Client: What surface does this nanobody cover on its target, a TIGR03067 domain-containing protein from Gemmata?

Target sequence: MVRFALLGSLVLALVSHAWAEDKKDMPKELVPFQGTWKVVKAEVKGEAVLEKDFAAGRFIFEGTKVTVIEDEKSKPDVGTFAVSNEKEPFTIDLVQPDDKALGIYKFDKDGKLTMCFATGKDATRPKEFDGKNAALLVLEKVKK

Starting nanobody: EVQLVESGGGLVQAGGSLRLSCVASGISISMSRMAWYRQPPGNERDWVATIGFLFSSYADSVKGRFTVSRDNAKNTLYLQMNSLEPEDTATYYCWDHKRNIWGQGTLVTVSS

Folding the sequences together gives this model.
């Protein structure tokens, strides 16, 4: 079945279709993001989110493409992403035709990804990793 | 049991503003995909706005005038409506996508 191919190493065949602009064309700062990440902790506007409410959450980065999965039944949000790692705090932008999410990111020593995104139409990019005025997400890469 | 309860509707003059609230109980809406719909008198229910994890989207007729947001501390979804027009007159409903649950609605009447 196709899911075997998707589970398998080179199965990134599905990914290779989406990664037509793959490694040779991809900005190097995007490389650490590549793959599937599950949400393991979330805080939104000062409130911790319960595991049952984020457990299905996934971010999938494929080349310059990002897919955000909220739950098993919802249509995923698909867009592009760009980052800047020239000075701290490092920035990440997720972009769709009618919207964008402006954030900051860091990778910790254990390889976890922390992202903090502005919430609301007029919100500005966060300046610190603080969920009191933003959406703070901690993610782990899904093992193959 | 999951419940959604809208409030904040009322009579407002054209050009005015109104903020609708949708208080959720039985679920956390922090990362839920939620939406606002409206049903004008004598018409079918129309989509207004959706809020997901990080992105919001809007019907063309309300872009630039309406803003969907949430306050997790109050477990409440909001619809800020500015520059209201008579055509915005409707009963407004909030909706939880995952559970397919609707609120009972709140009436907004925009007079010219």

Consultant: It covers a patch built largely of strands, with hydrophobic target residues such as F59, L94 and F117 and charged ones such as E70, D77 and D99. Numbering runs sequentially along each chain, without an antibody scheme. All structures and outcomes here are computed predictions, not laboratory measurements.

Client: How does the mutant S30Q+F55I fare?

Consultant: Binder S30, in CDR1, only grazes target V44 and V49, while F55, in CDR2, rests against target D77, L94, Q96, D99 and K100. Predicted affinity decreases sharply, and no reliable pose emerges. Losing the broad aromatic ring is a plausible cause, but the two mutations cannot be separated.

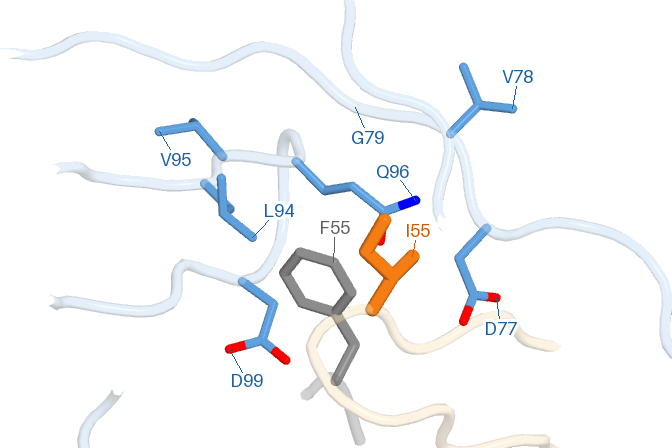
Close-up of F55I near target D77, L94, Q96 and D99, with the old side chain gray, the new one orange and target residues blue. Here and below, any dashes link polar atoms that lie close in one sampled model; some don't hold up in repeat predictions, and the text doesn't count them.

Client: What about R33S+F55L?

Consultant: Binder R33, in CDR1, forms salt bridges with target E70 and D77, and F55 again gives up its ring. This mutant underperforms in silico, with no dependable placement. Serine cannot replace the charge pairing and leucine offers less flat surface, so either could be responsible.

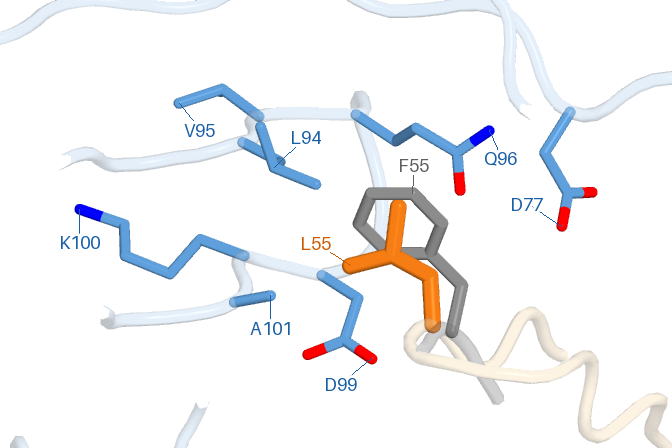
Close-up of F55L with target D77, L94, Q96 and D99.

Client: And S30Y+M31I, both in CDR1?

Consultant: Beside the lightly engaged S30, binder M31 lies against target V49, F54 and L137. Predicted affinity is essentially unchanged, so the parent sequence stays. Y30 meets target V44, T119 and A135, and I31 shifts to V44, V49 and D53. Binder K98 gains a salt bridge to target D53, while binder N72 leaves V44. The gains and losses may cancel.

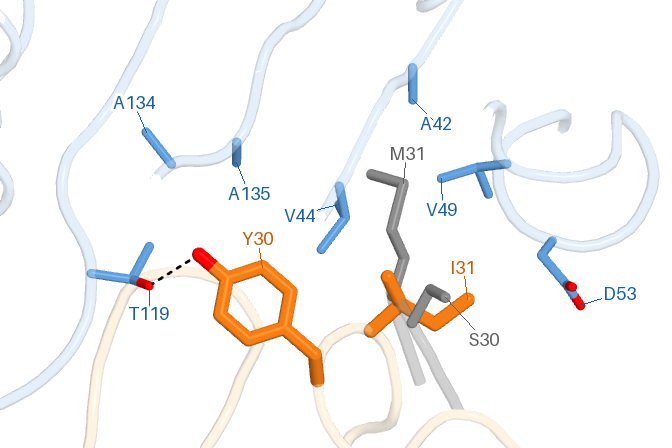
Close-up of S30Y+M31I with target V44, V49, D53, T119 and A135.

Client: What happens with F53Q+S56T in CDR2?

Consultant: Binder F53 leans on target E70 and makes a backbone hydrogen bond to it, and S56 makes one to target D99. The mutant underperforms badly in silico and has no trustworthy pose. Glutamine may be too polar here, or branched threonine may disturb the loop.

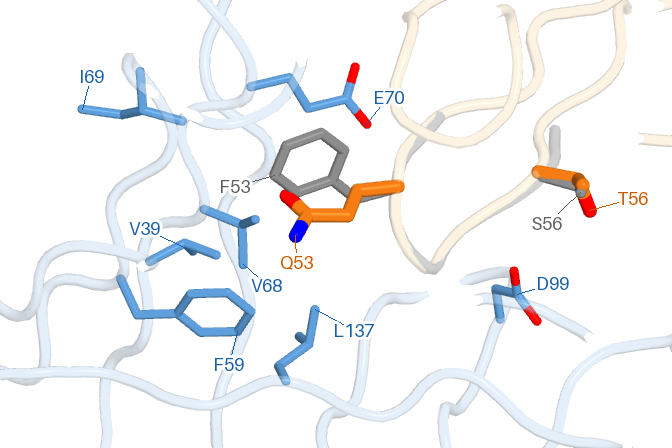
Close-up of F53Q+S56T with target F59, V68, E70 and D99.

Client: How about R33S+K98F?

Consultant: That replaces the arginine paired with target E70 and D77, along with a CDR3 lysine that just brushes target D71 and K73. Predicted affinity decreases steeply, and the binder's position is unresolved. Removing two positive charges beside acidic residues probably hurts, though their shares are unknown.

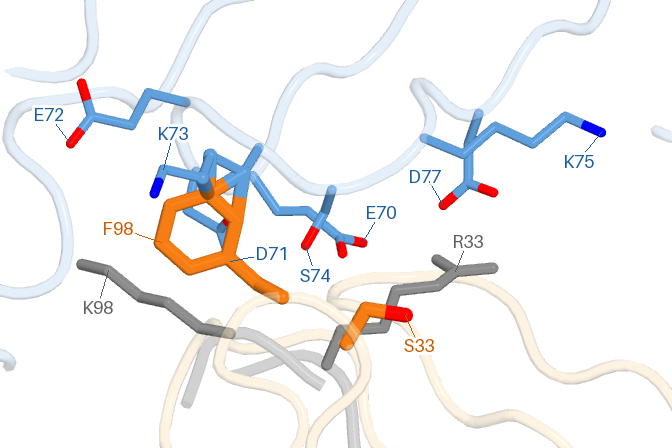
Close-up of R33S+K98F with target E70, D71, K73 and D77.

Client: What does G52P do?

Consultant: Binder G52, in CDR2, has only slight contact with target E70. The mutant underperforms in silico, without a convincing pose. Proline restricts the backbone and lacks an amide hydrogen, which may distort the loop.

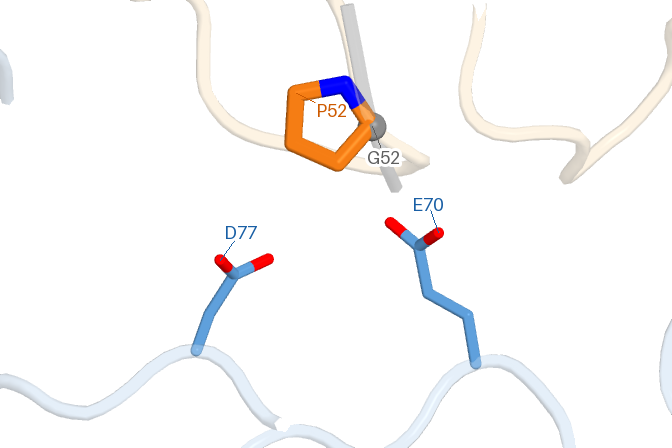
Close-up of G52P with target E70 and D77.

Client: And G52R at the same position?

Consultant: Replacing that lightly touching glycine with arginine leaves predicted affinity about level, and the parent sequence is kept. R52 lies along target E70, forms a salt bridge with D77 and hydrogen-bonds to Q96. Binder R33 gains a bond to target K75's backbone, but binder L54 loses target A101. There is evidently room for a side chain, which suggests proline's problem is backbone geometry.

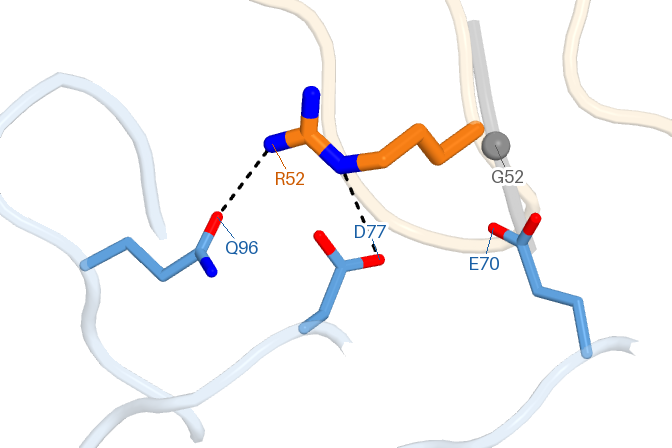
Close-up of G52R with target E70, D77 and Q96.

Client: What comes of L54I+H97D?

Consultant: Binder L54, in CDR2, sits against target F59, A101 and F117. H97, in CDR3, touches target K73 and S74 and hydrogen-bonds to the serine. Predicted affinity increases greatly, and this becomes the parent sequence. I54 keeps F59 and F117 and trades A101 for V68 and L94, while D97 touches just S74. Isoleucine may fit the hydrophobic patch better, and aspartate may suit the lysine-bearing loop, but neither can be credited alone.

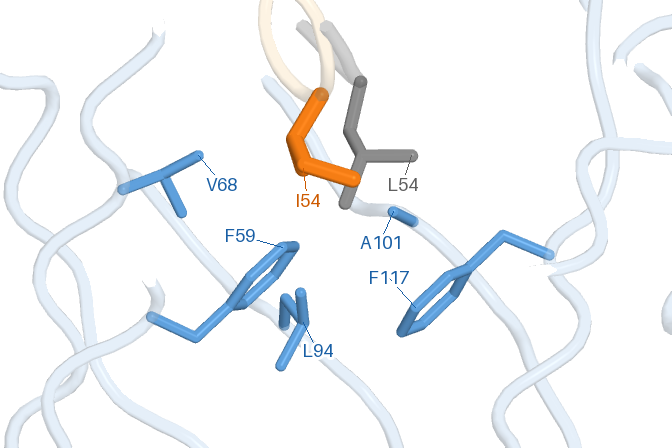
Close-up of L54I with target F59, V68, L94, A101 and F117.

Client: On that background, what about F53L?

Consultant: Binder F53 now contacts target F59, E70, A135 and L137. The mutant outperforms its parent in silico, so L53 is carried forward. It retains F59 and E70, including the backbone hydrogen bond, and picks up V68 in place of A135 and L137. A smaller, still hydrophobic side chain may settle more easily beside I54.

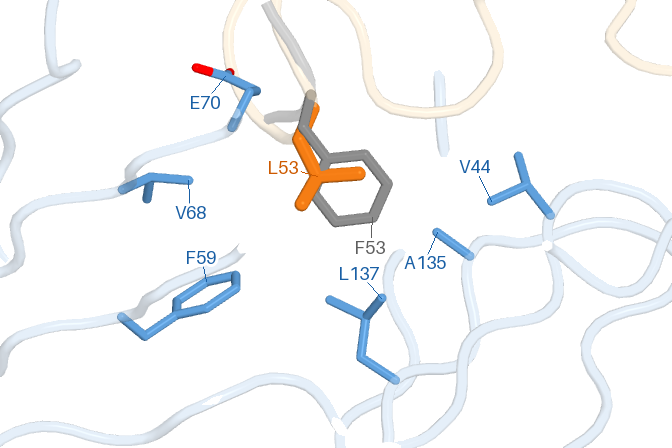
Close-up of F53L with target F59, V68, E70, A135 and L137.

Client: And F55L by itself?

Consultant: Binder F55 spans target D77, G79, L94, V95, Q96 and D99. Here predicted affinity decreases by a wide margin. L55 keeps Q96 and D99 but slides toward K100 and A101. Binder I54 loses target V68, although binder Y58 gains a backbone hydrogen bond to target D98. This isolates position 55 and suggests that leucine cannot cover the strands as a ring does.

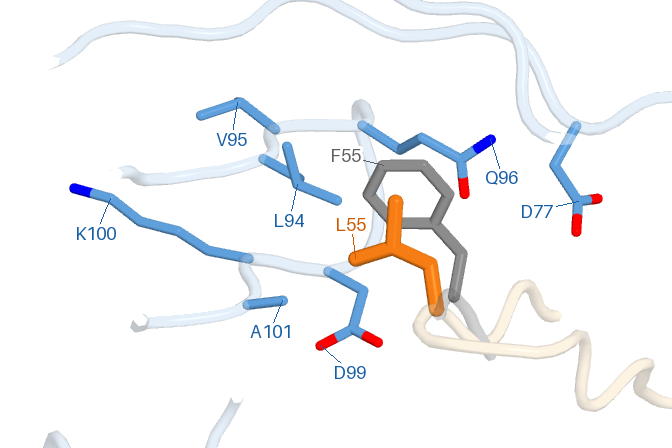
Close-up of F55L with target D77, L94, V95, Q96, D99, K100 and A101.

Client: How does G52P behave in the current parent sequence?

Consultant: The binder glycine now skims target E70 and D77. The mutant underperforms severely in silico, again with no credible pose. Proline's backbone constraint seems unwelcome with either set of neighbors.

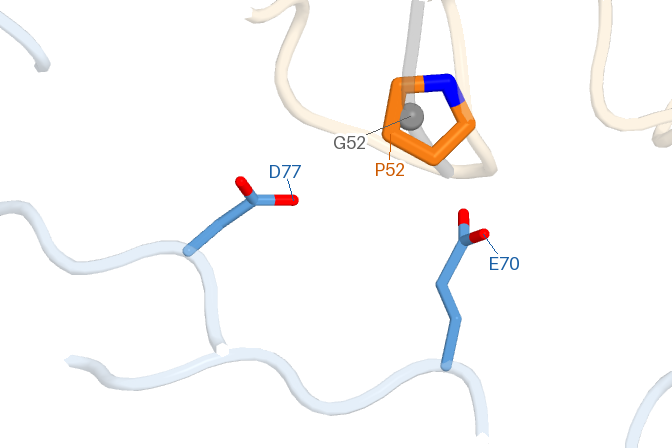
Close-up of G52P beside target E70 and D77.

Client: What about R33S+D97T?

Consultant: Binder R33 lies on target S74 and K75 and pairs with D77, while D97 touches S74 and hydrogen-bonds to K75's backbone. There is a large decrease in predicted affinity. S33 hardly reaches target D71 and S74, and T97 keeps only the S74 contact. Binder K98 swaps its salt bridge with target D71 for a bond to target K52's backbone, and binder M31 gains target L137. The pair probably loosens the hold on the loop around K75.

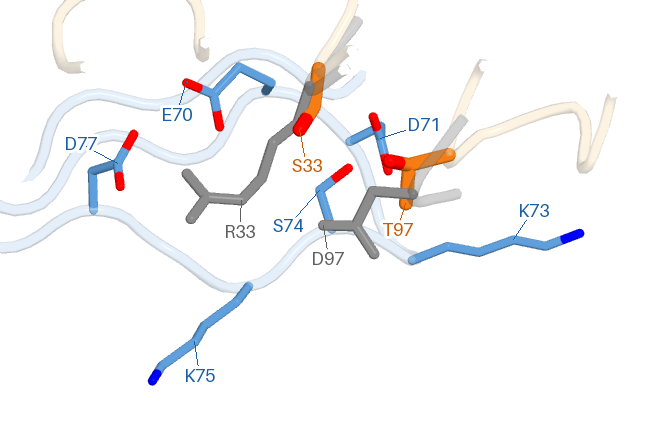
Close-up of R33S+D97T with target D71, S74, K75 and D77.

Client: What is the effect of S28I in CDR1?

Consultant: Binder S28 is only faintly in touch with target D53. This mutant underperforms in silico. I28 engages D53 no better, binder R33 loses target S74 and K75, and D97's hydrogen bond moves from K75 to S74, though M31 gains target A42. A hydrophobic group likely has little to offer this acidic edge.

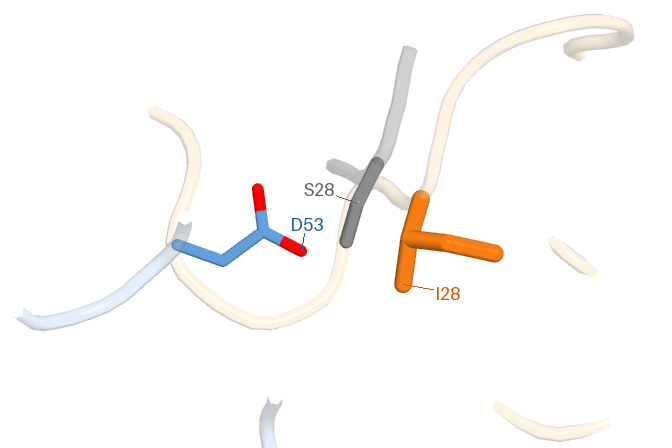
Close-up of S28I with target D53.

Client: And S28R?

Consultant: Starting from the same marginal contact with target D53, predicted affinity increases, and R28 joins the parent sequence. It forms a salt bridge with target E47. Binder R33 also gains a hydrogen bond to target K75's backbone, while framework N72 leaves target V44. Arginine's reach and charge apparently find a partner unavailable to serine or isoleucine.

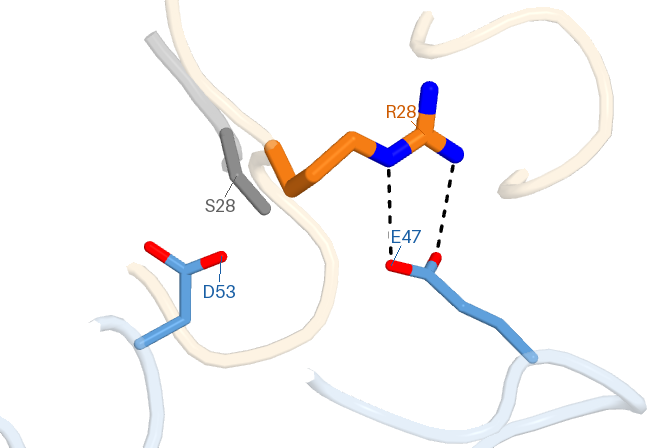
Close-up of S28R with target E47 and D53.

Client: How does S30A+F55R compare?

Consultant: Binder S30 now touches target V44 and hydrogen-bonds to E47, and F55 still covers the strands around target G79 and L94. The mutant heavily underperforms in silico and cannot be placed with confidence. Alanine drops the hydroxyl, and arginine brings charge to a partly nonpolar surface, so both may contribute.

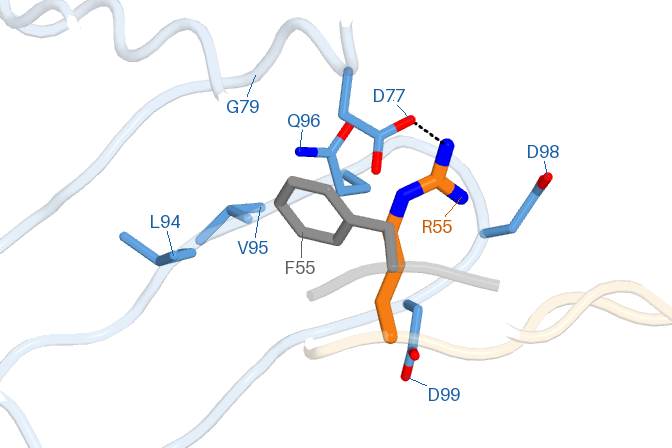
Close-up of F55R with target D77, G79, L94, Q96 and D99.

Client: What about M31L alone?

Consultant: Binder M31 nestles against target V49 and F54. Predicted affinity decreases markedly. L31 contacts V44 and V49 but misses F54. Binder N72 regains target V44, while R33 and D97 lose their bonds to target K75's backbone. Methionine's flexible reach may help position the binder. I31 also misses F54 without a net penalty, but it comes with Y30, which might compensate.

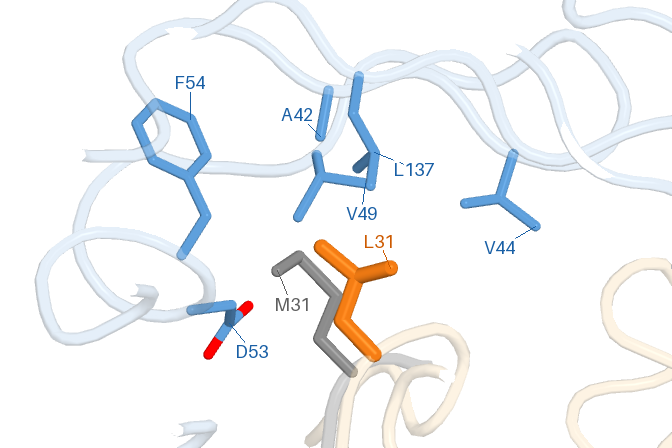
Close-up of M31L with target V44, V49 and F54.

Client: What happens with F55W+S56E?

Consultant: Binder F55 covers target D77, G79, L94 through Q96, and D99, and S56 makes a backbone hydrogen bond to D99. The pair outperforms the parent sequence in silico and replaces it. W55 keeps those contacts, adds V66, V68 and V78, and hydrogen-bonds to L94's backbone. E56 preserves the D99 bond. Binder R33 gains a backbone bond to target E70 but loses its D77 salt bridge and K75 bond. Like charges also approach: binder R33 with target K75, and binder D96 with target E70. The larger ring plausibly outweighs these costs, though its effect is not isolated from E56's.

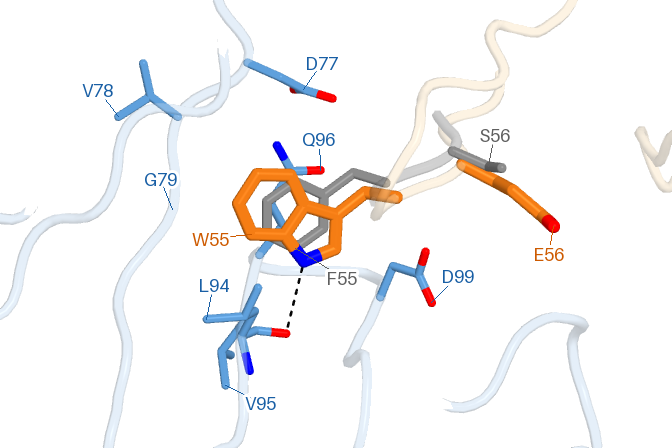
Close-up of F55W+S56E with target D77, V78, G79, L94, Q96 and D99.

Client: And R33G?

Consultant: Binder R33 has that backbone bond to target E70 and lies against K75 despite their shared charge. A steep decrease in predicted affinity follows, so the arginine stays. G33 keeps the E70 bond but loses K75, as does binder D97. Binder L53 moves from target L137 to E70, and the close approach of binder D96 to E70 disappears. Arginine may therefore support the interface even without a salt bridge, or glycine may make the backbone too flexible.

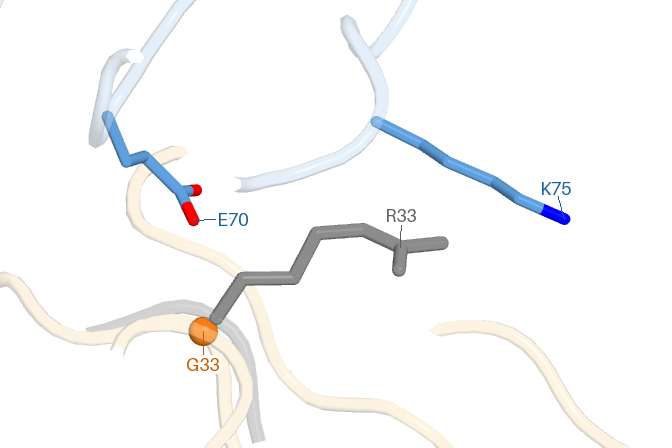
Close-up of R33G with target E70 and K75.

Client: Which design is best overall?

Consultant: It carries S28R+F53L+L54I+F55W+S56E+H97D, has a confidently predicted interface, and far outperforms the starting nanobody in silico.

Final nanobody: EVQLVESGGGLVQAGGSLRLSCVASGIRISMSRMAWYRQPPGNERDWVATIGLIWESYADSVKGRFTVSRDNAKNTLYLQMNSLEPEDTATYYCWDDKRNIWGQGTLVTVSS

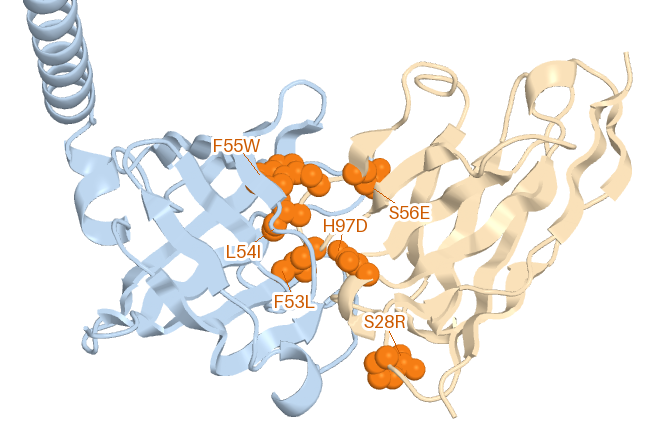
The whole final complex, with the target pale blue, the binder pale orange and side chains that differ from the start as orange spheres.

Client: So what does this target want from a binder?

Consultant: The predictions favor a hydrophobic CDR2 core: leucine at 53 against target F59 and L137, isoleucine at 54 against F59, V68, L94 and F117, and a large aromatic at 55 across the strands around G79 and L94. Binder position 56 holds target D99 through a backbone bond.

Around that core, they favor binder R28 and S30 facing target E47, M31 on target V49 and F54, and R33 and D97 against the loop at target K75. Binder K63 and K98 pair with target D98 and D71, respectively. The support for I54, W55, E56 and D97 comes from paired mutations.

They disfavor proline at binder position 52, nonaromatic replacements at 55, small residues at 33, leucine at 31 and isoleucine at 28. Added contacts alone, as with G52R, need not raise predicted affinity.